# A helical minibinder against an antenna protein

The starting design was a 92-residue minibinder that lay against its target, an antenna protein, using its second and third helices and the loop between them. All structures and outcomes described here are computational predictions, and none comes from an assay.

Target sequence: MRKIEKQMCQAIQSNIDWKSANTSVHFDPESGVSIVRLHGNKIAEVSDNDMTIFDGGWQSVTTKSRLNALCDYFCISGEGVFQKDFTWYVRKFVGKINGQDVFKTEDFDNGYIFA

Starting binder: QLLGEEGYKDYTEEQFEELDKLAAKWAKISTRIKKALEDGKLTEADVKEFQALYKEIKKFPHNDKAMQELYEQARNLRLEIRRYRIIQEFNQ

Here is the predicted structure of the unmutated complex.
């Protein structure tokens, strides 16, 4: 996990505003939601109950790195965003069979919710 | 592990009392929730009780390592509960 991404996740966990270089967190105390921005564009909304993700208009390596750091911190182990044949997908935990975790692959769409 | 003395000195007496109550509540509820998860007996009432406690923890002002550790424990248990519920739905 990159230093900036660890700081981003800690700010969300602590319900504080934070900014470093191209990345920022704004915590709205009325809603209890933290807004994550990369280059000023929203890439995530993180609440106590769920996390909503966006590409911020730019499906870059940096955007994917930020989103996967958020998933590693706030989502079930193994959930995240990956790319195959230049297309973004989401890996979602859906259950367990014979002691093995089961994931499904879904298309990435802006507004996808991990809940 | 010893937290910085400056961190503890920054809490008001009222904040210390609130933290003590919160820590006691966390210890009791988290222990019961973990046992319910192990036994496969987690109820909707347990989930609601945990969710209320989670909100209390997240609203508590923090200024030291002990609160960061509490946040992490609470986050991890919330994810365990989420995972448990997904597995239950999958088995239906």
């Amino acid at each position: 996990m990159r230093k900036i991404e660890k700081q981003m996740c800690q700010a969300i966990q602590s319900n504080i505003d934070w900014k470093s270089a191209n990345t920022s967190v704004h915590f709205d105390p009325e809603s209890g939601v933290s807004i994550v921005r990369l280059h000023g564009n929203k890439i995530a909304e993180v609440s106590d109950n769920d996390m909503t993700i966006f590409d911020g208009g730019w499906q870059s390596v940096t955007t994917k790195s930020r989103l996967n750091a958020l998933c590693d911190y706030f989502c079930i182990s193994g959930e995240g965003v990956f790319q195959k044949d230049f297309t973004w997908y989401v890996r979602k935990f859906v259950g367990k069979i014979n002691g093995q975790d089961v994931f499904k692959t879904e298309d990435f769409d802006n507004g996808y919710i991990f809940a | 592990q010893l937290l910085g003395e400056e961190g503890y000195k920054d809490y008001t007496e009222e904040q210390f009392e609130e933290l003590d109550k919160l820590a006691a509540k966390w210890a009791k509820i988290s222990t019961r929730i973990k046992k319910a998860l192990e036994d496969g007996k987690l109820t909707e009432a347990d989930v609601k009780e945990f969710q209320a406690l989670y909100k209390e923890i997240k609203k508590f002002p923090h200024n030291d390592k002990a609160m960061q550790e509490l946040y992490e424990q609470a986050r991890n248990l919330r994810l365990e509960i989420r995972r448990y519920r997904i597995i239950q739905e999958f088995n239906q």

At one end of the interface, binder Lys58, His62, Gln68 and Tyr71 gathered around Gln13 and Ser14 on a target helix, while binder Tyr54 and Arg78 met target Asp48. In the middle, binder Arg75, Leu79 and Arg82 followed the target from Tyr73 to Ile76. At the far end, binder Arg83, Ile86, Ile87 and Phe90 covered the target strand from Phe93 to Ile97. This design served as the first lead, and each candidate was made from the current lead and compared with it.

## Candidate 1: K58Y and Q68L

With K58Y and Q68L, the modelled interface deteriorated. On binder helix 2, Lys58 had hydrogen-bonded to the backbone of target Gln13; tyrosine instead bonded to target Asn15 and leaned on Asp48. Binder Leu68 stayed against target Ser14 but could not form glutamine's hydrogen bond. Either lost bond may have mattered, and the starting design remained the lead.

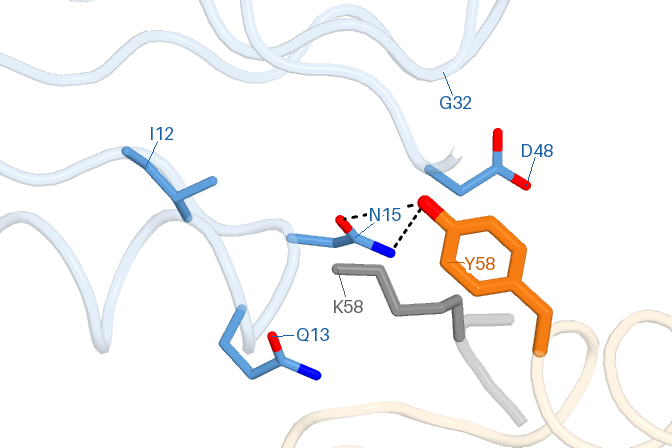
K58Y near target Ile12, Gln13, Asn15 and Asp48, with the old side chain gray, the new one orange and target residues blue. In every panel, a dashed line is a polar contact in that particular model; the text counts only contacts that most of the models share.

## Candidate 2: H62N and F90D

H62N and F90D gave a poorer predicted binder. In the binder loop, Asn62 kept contact with target Ser14 and added a hydrogen bond. Near the end of helix 3, Phe90 had covered target Val94 through Ile97, whereas aspartate only grazed Val94 and Gly95. Trading a broad nonpolar ring for a short charged group seems the likelier cost.

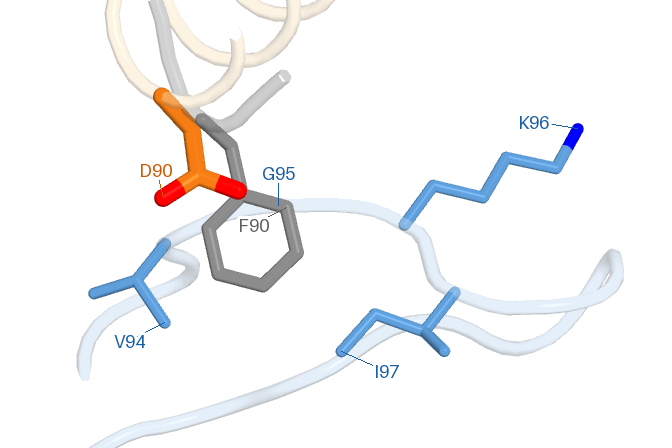
F90D beside target Val94, Gly95, Lys96 and Ile97.

## Candidate 3: L79I and R82P

The predicted effect of L79I with R82P was strongly negative. Binder Leu79 had rested on target Phe74 and Cys75, and binder Arg82 had reached target Ile76, Ala115 and the Asn49 backbone. The binder now sat differently, with neither new residue in steady contact. Proline lacks the backbone hydrogen that a helix needs, so it plausibly distorted helix 3.

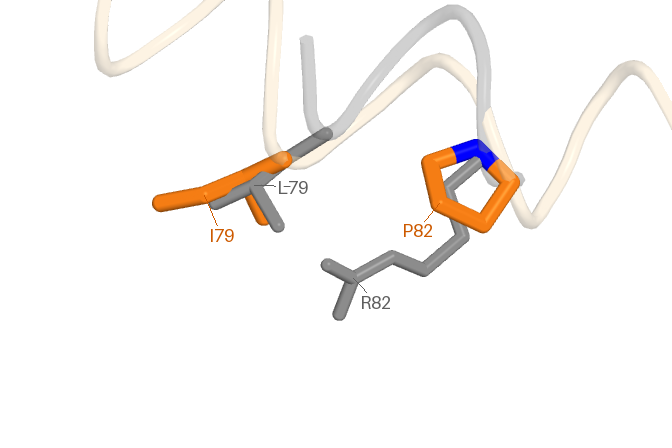
R82P and L79I, with the old binder superimposed on the new pose.

## Candidate 4: E6L and Y71A

With E6L and Y71A, the modelled interface improved, and both were carried forward. Tyr71 on binder helix 3 had lain against target Gln13 and Ser14, while alanine only brushed Gln13. Binder loop position 6 had no steady contact before or after. Removing the ring may have let neighbouring residues settle closer, but these contacts alone do not explain the gain.

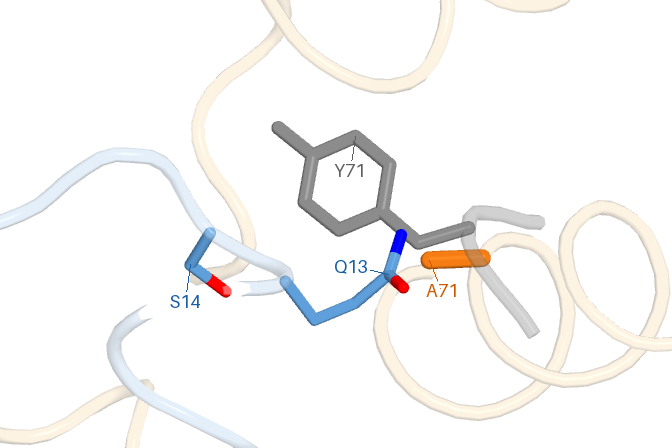
Y71A beside target Gln13 and Ser14.

## Candidate 5: K59G and L79I

K59G and L79I produced a better predicted binder, which became the current lead. Binder Ile79 kept leucine's contacts with target Phe74 and Cys75 and added Ile76, suggesting that its shape suited this nonpolar patch. Gly59 on helix 2 came into faint contact with target Asn15.

Hydrogen bonds shifted too. Binder Arg78 gained one to the target's Phe74 backbone, binder Arg82 switched from the target's Asn49 backbone to that of Ala115, and binder Lys58 lost those to target Ile12 and Asn15. Neither replacement can take sole credit, though the result points to proline as the problem in candidate 3.

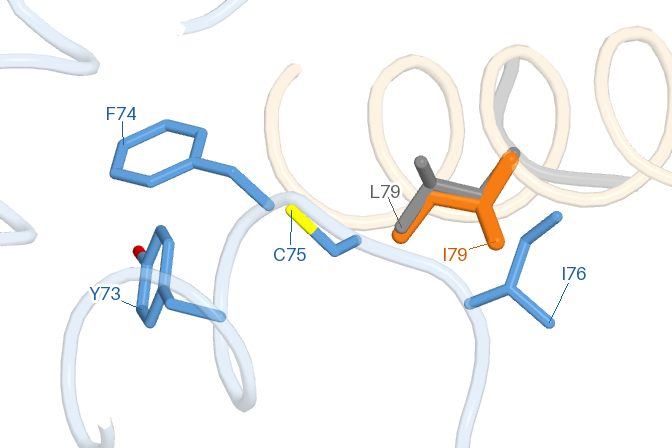
L79I against target Tyr73, Phe74, Cys75 and Ile76.

## Candidate 6: R75Y and I79V

Pairing R75Y with I79V had a negative predicted effect. Binder Arg75 had spanned target Gln13, Tyr73 and Phe74, hydrogen-bonding to the backbone and side chain of Tyr73; tyrosine merely rested against Tyr73. The smaller binder Val79 reached only target Ile76. New contacts from binder Leu2 to target Lys6, Cys9 and Gln10 apparently could not offset this thinning of the central interface.

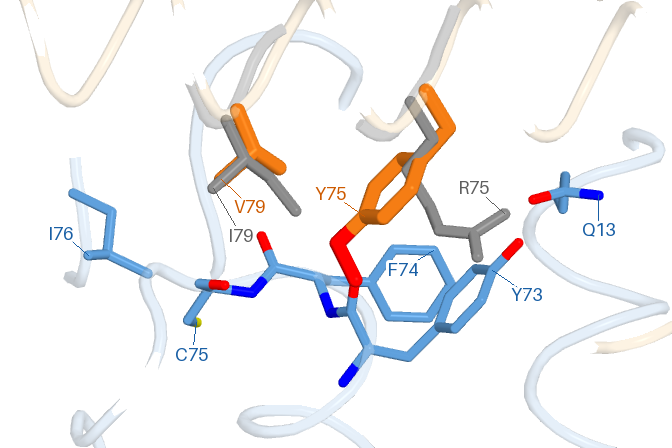
R75Y and I79V with target Gln13 and Tyr73 through Ile76.

## Candidate 7: L6F and R78A

L6F and R78A left predicted binding about the same, and neither was kept. Binder position 6 still had no steady partner. Ala78 on helix 3 gave up arginine's hydrogen bond to the target's Phe74 backbone, while binder Arg82 moved its bond from target Ala115 back to Asn49. Arg78 therefore looked dispensable in this setting.

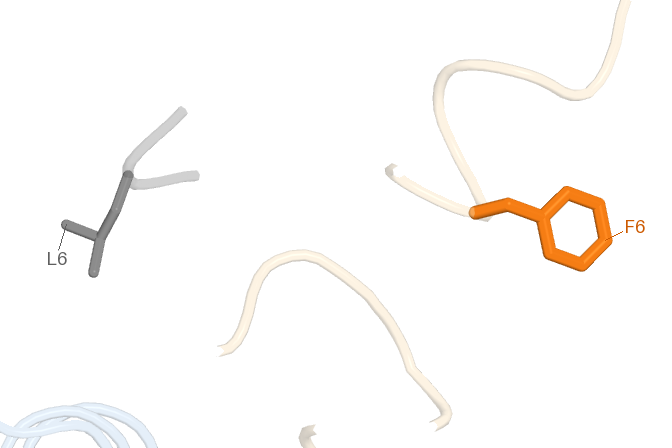
L6F, with the old binder superimposed on the new pose.

## Candidate 8: Y54N and H62A

After Y54N and H62A, the modelled interface deteriorated sharply. Binder Tyr54 had hydrogen-bonded to target Gln13 and lain against Asp48, and binder His62 had covered target Gln13 and Ser14, bonding to the latter. Asparagine scarcely reached Asp48, and alanine scarcely reached Ser14. This polar patch seems to suit rings that offer both surface and a hydrogen-bonding group.

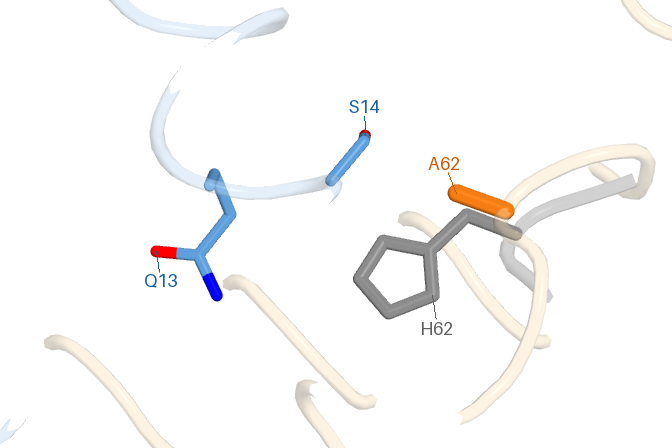
H62A beside target Gln13 and Ser14.

## Candidate 9: L2S and R82I

L2S with R82I made a far poorer predicted binder. No reliable placement emerged, so there were no new contacts to interpret. In the current lead, binder Leu2 touched target Gln7, while binder Arg82 lay along target Ile76 and Ala115, bonded to the Ala115 backbone and formed a salt bridge with target Glu79. Isoleucine's side chain can supply neither polar interaction, making R82I the likelier cause.

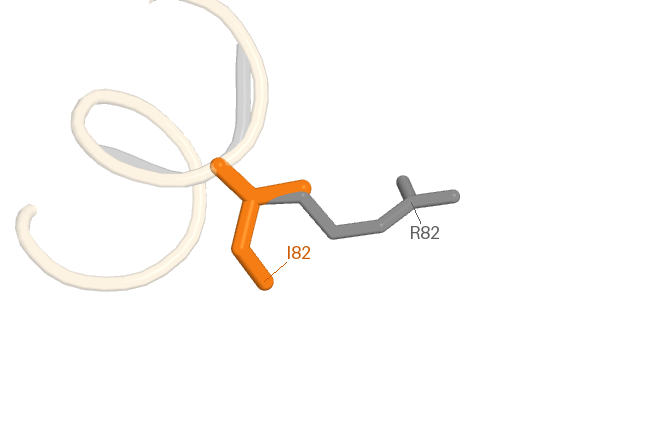
R82I, with the old binder superimposed on the new pose.

## Candidate 10: E5Q and I79F

The predicted effect of E5Q and I79F was negative. Binder loop position 5 made no steady contact in either form. Binder Phe79 kept target Phe74 and Cys75 but exchanged Ile76 for Tyr73, and binder Arg75 lost its contact with target Phe74. The larger ring may have crowded its neighbour one helical turn away.

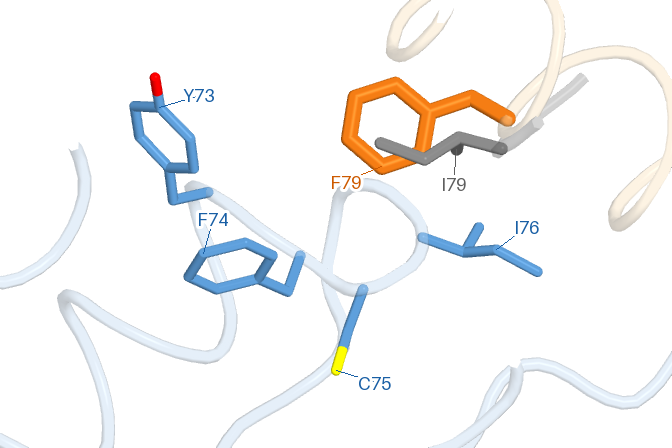
I79F against target Tyr73, Phe74, Cys75 and Ile76.

## Candidate 11: Q51R and K58R

Q51R and K58R, both on binder helix 2, yielded a poorer predicted binder. Position 51 remained at the fringe of target Asn49. Arg58 preserved lysine's salt bridge with target Asp48 and added hydrogen bonds to target Asn15 and the Ile12 backbone, but binder Tyr54 lost its bond to target Gln13. The bulkier arginine may have made its gains at a neighbour's expense.

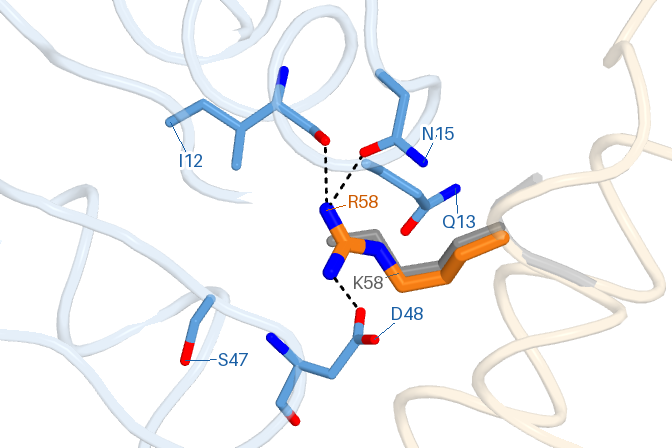
K58R among target Ile12, Gln13, Asn15 and Asp48.

## Candidate 12: L2Q and I86V

L2Q and I86V were roughly neutral in the prediction, so the current lead stood. Binder Gln2 lost leucine's contact with target Gln7, while binder Lys58 gained a hydrogen bond to target Asn15. On helix 3, Val86 met target Phe93 and Val94 as isoleucine had, suggesting that a smaller branched side chain was enough there.

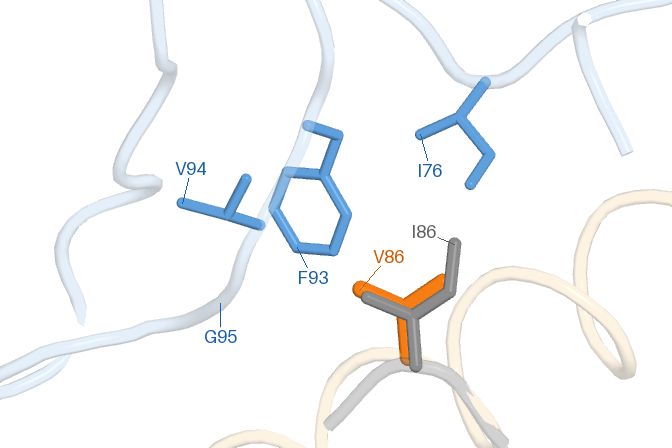
I86V near target Ile76, Phe93, Val94 and Gly95.

## Candidate 13: R83P and I86V

Combining R83P with I86V had a strongly negative predicted effect, and the binder could not be placed with confidence. Binder Arg83 had lain across target Ile76 and Phe93 and formed a salt bridge with target Asp101. Since I86V was tolerated in candidate 12, proline was probably responsible, removing those interactions and disturbing helix 3.

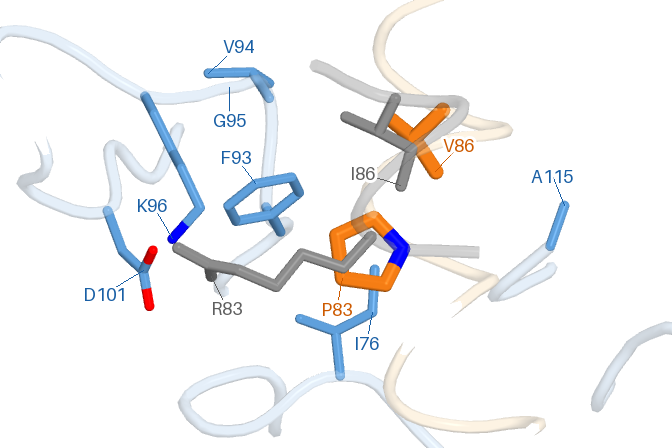
R83P and I86V near target Ile76, Phe93, Val94, Lys96 and Asp101.

## Candidate 14: Y54L and I87R

The modelled interface deteriorated greatly with Y54L and I87R. Binder Leu54 still met target Asp48 but had no hydroxyl to bond with target Gln13. Binder Lys58 also lost contact with Gln13, although the binder's Ala71 backbone gained a bond to it. On helix 3, Arg87 kept isoleucine's contacts with target Phe93 and Lys96 while bringing a positive charge close to that lysine. Both the missing hydroxyl and charge repulsion could have contributed.

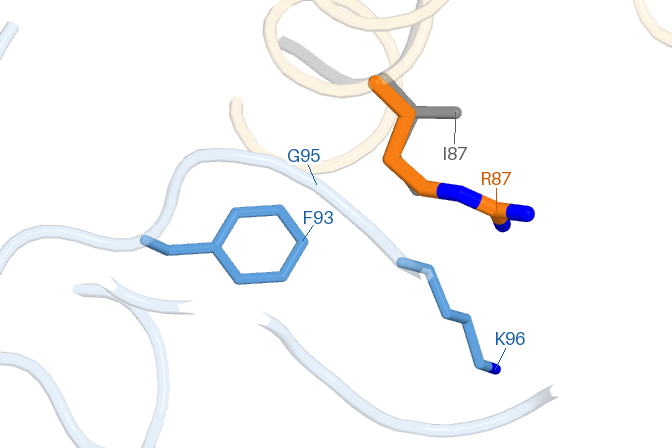
I87R beside target Phe93, Gly95 and Lys96.

## Candidate 15: E13P and E72D

The predicted effect of E13P and E72D was positive, and this candidate became the current lead. Position 13 on binder helix 1 made no steady contact before or after, and Asp72 on helix 3 only just reached target Tyr73. Elsewhere, binder Leu2 gained contacts with target Lys6 and Tyr73 and a backbone hydrogen bond to target Gln10. The benefit may thus have been indirect, through repositioning of the binder's N-terminal loop.

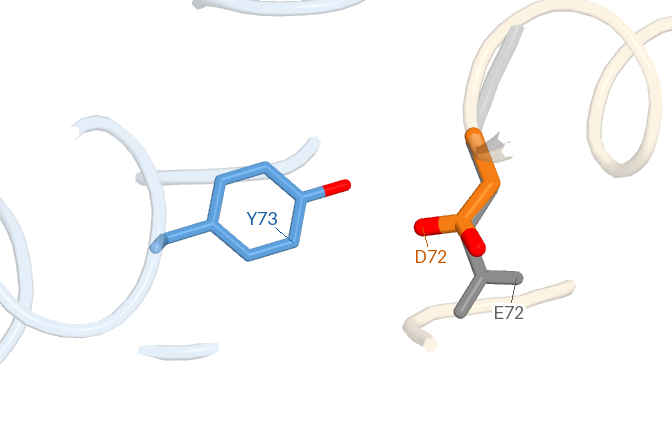
E72D beside target Tyr73.

## Candidate 16: K58R and H62G

K58R with H62G gave a much poorer predicted binder. Binder Arg58 retained lysine's interactions and added a hydrogen bond to the target's Gln13 backbone, but Gly62 lost histidine's hold on target Gln13 and Ser14. Binder Leu2 also shed its newly gained contacts. Binder Gln68 and Arg78 picked up target Ser14 and Asn49, respectively, evidently without compensating. Losing the histidine ring was probably the larger cost.

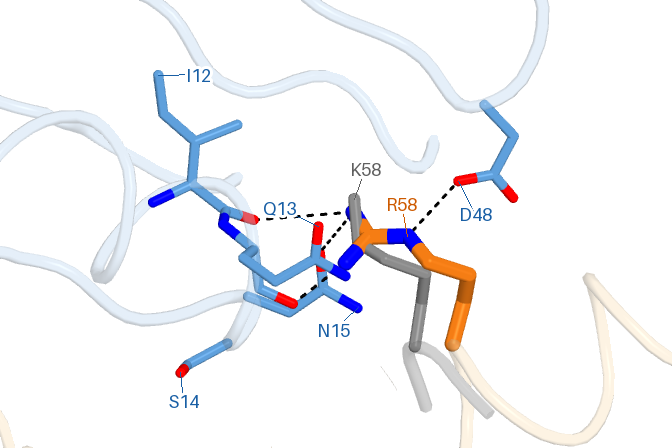
K58R among target Ile12, Gln13, Ser14, Asn15 and Asp48.

## Candidate 17: Q15E and I87E

With Q15E and I87E, the modelled interface deteriorated. Position 15 on binder helix 1 had no steady partner either way. Binder Glu87 still touched target Phe93 and Lys96, but no salt bridge appeared, and a carboxylate probably suits the aromatic ring less well than isoleucine does. The binder's N-terminal loop also loosened, with Leu2 leaving target Tyr73 and Glu5 leaving target Lys6.

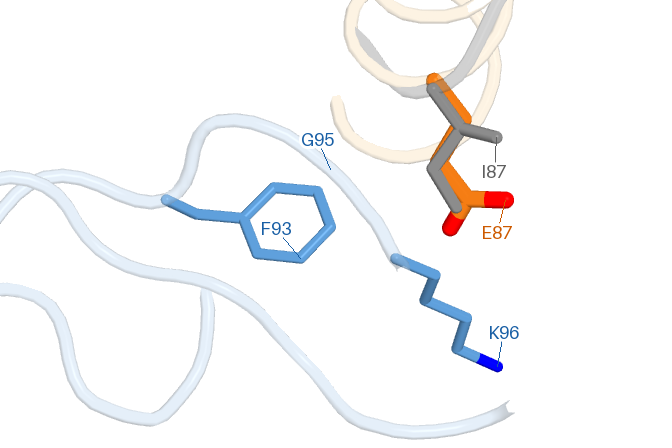
I87E beside target Phe93, Gly95 and Lys96.

## The final design

Candidate 15 was the best overall, with a confidently modelled interface and far better predicted binding than the start. It carried E6L, E13P, K59G, Y71A, E72D and L79I.

Final binder: QLLGELGYKDYTPEQFEELDKLAAKWAKISTRIKKALEDGKLTEADVKEFQALYKEIKGFPHNDKAMQELADQARNLRIEIRRYRIIQEFNQ

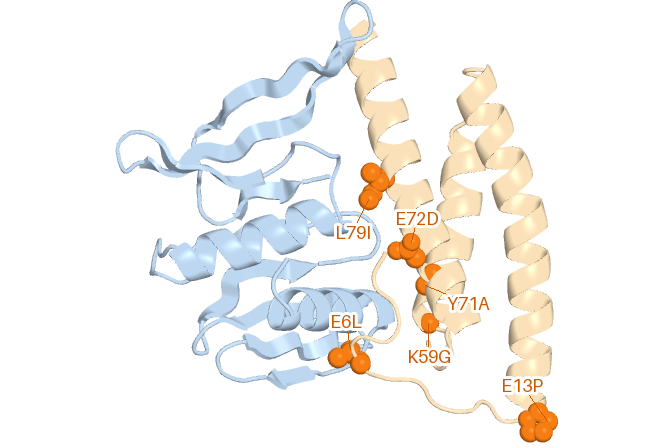
The whole final complex, with the target pale blue, the binder pale orange and side chains that differ from the start as orange spheres.

## What this target wants from a binder

Because replacements came in pairs, preferences at single positions remain inferences. At the polar patch around target Gln13, Ser14, Asn15 and Asp48, the predictions favor binder Tyr54, Lys58 and His62, which combine reach with hydrogen bonding, alongside a small residue at 71. They also favor an N-terminal binder loop lying against the target helix around Gln10.

In the centre, the predictions favor isoleucine at binder position 79, against target Phe74 to Ile76, over the smaller valine or larger phenylalanine. Around it, binder Arg75, Arg82 and Arg83 lay their long side chains along the surface and make polar interactions with target Tyr73, Glu79 and Asp101, respectively. Binder Arg78 appears to matter less.

Along the target strand from Phe93 to Ile97, the predictions favor nonpolar binder residues: isoleucine or valine at 86, isoleucine at 87 and phenylalanine at 90. They disfavor either charge at 87, aspartate at 90, loss of the rings at 54 and 62, and proline within the binding stretch of helix 3.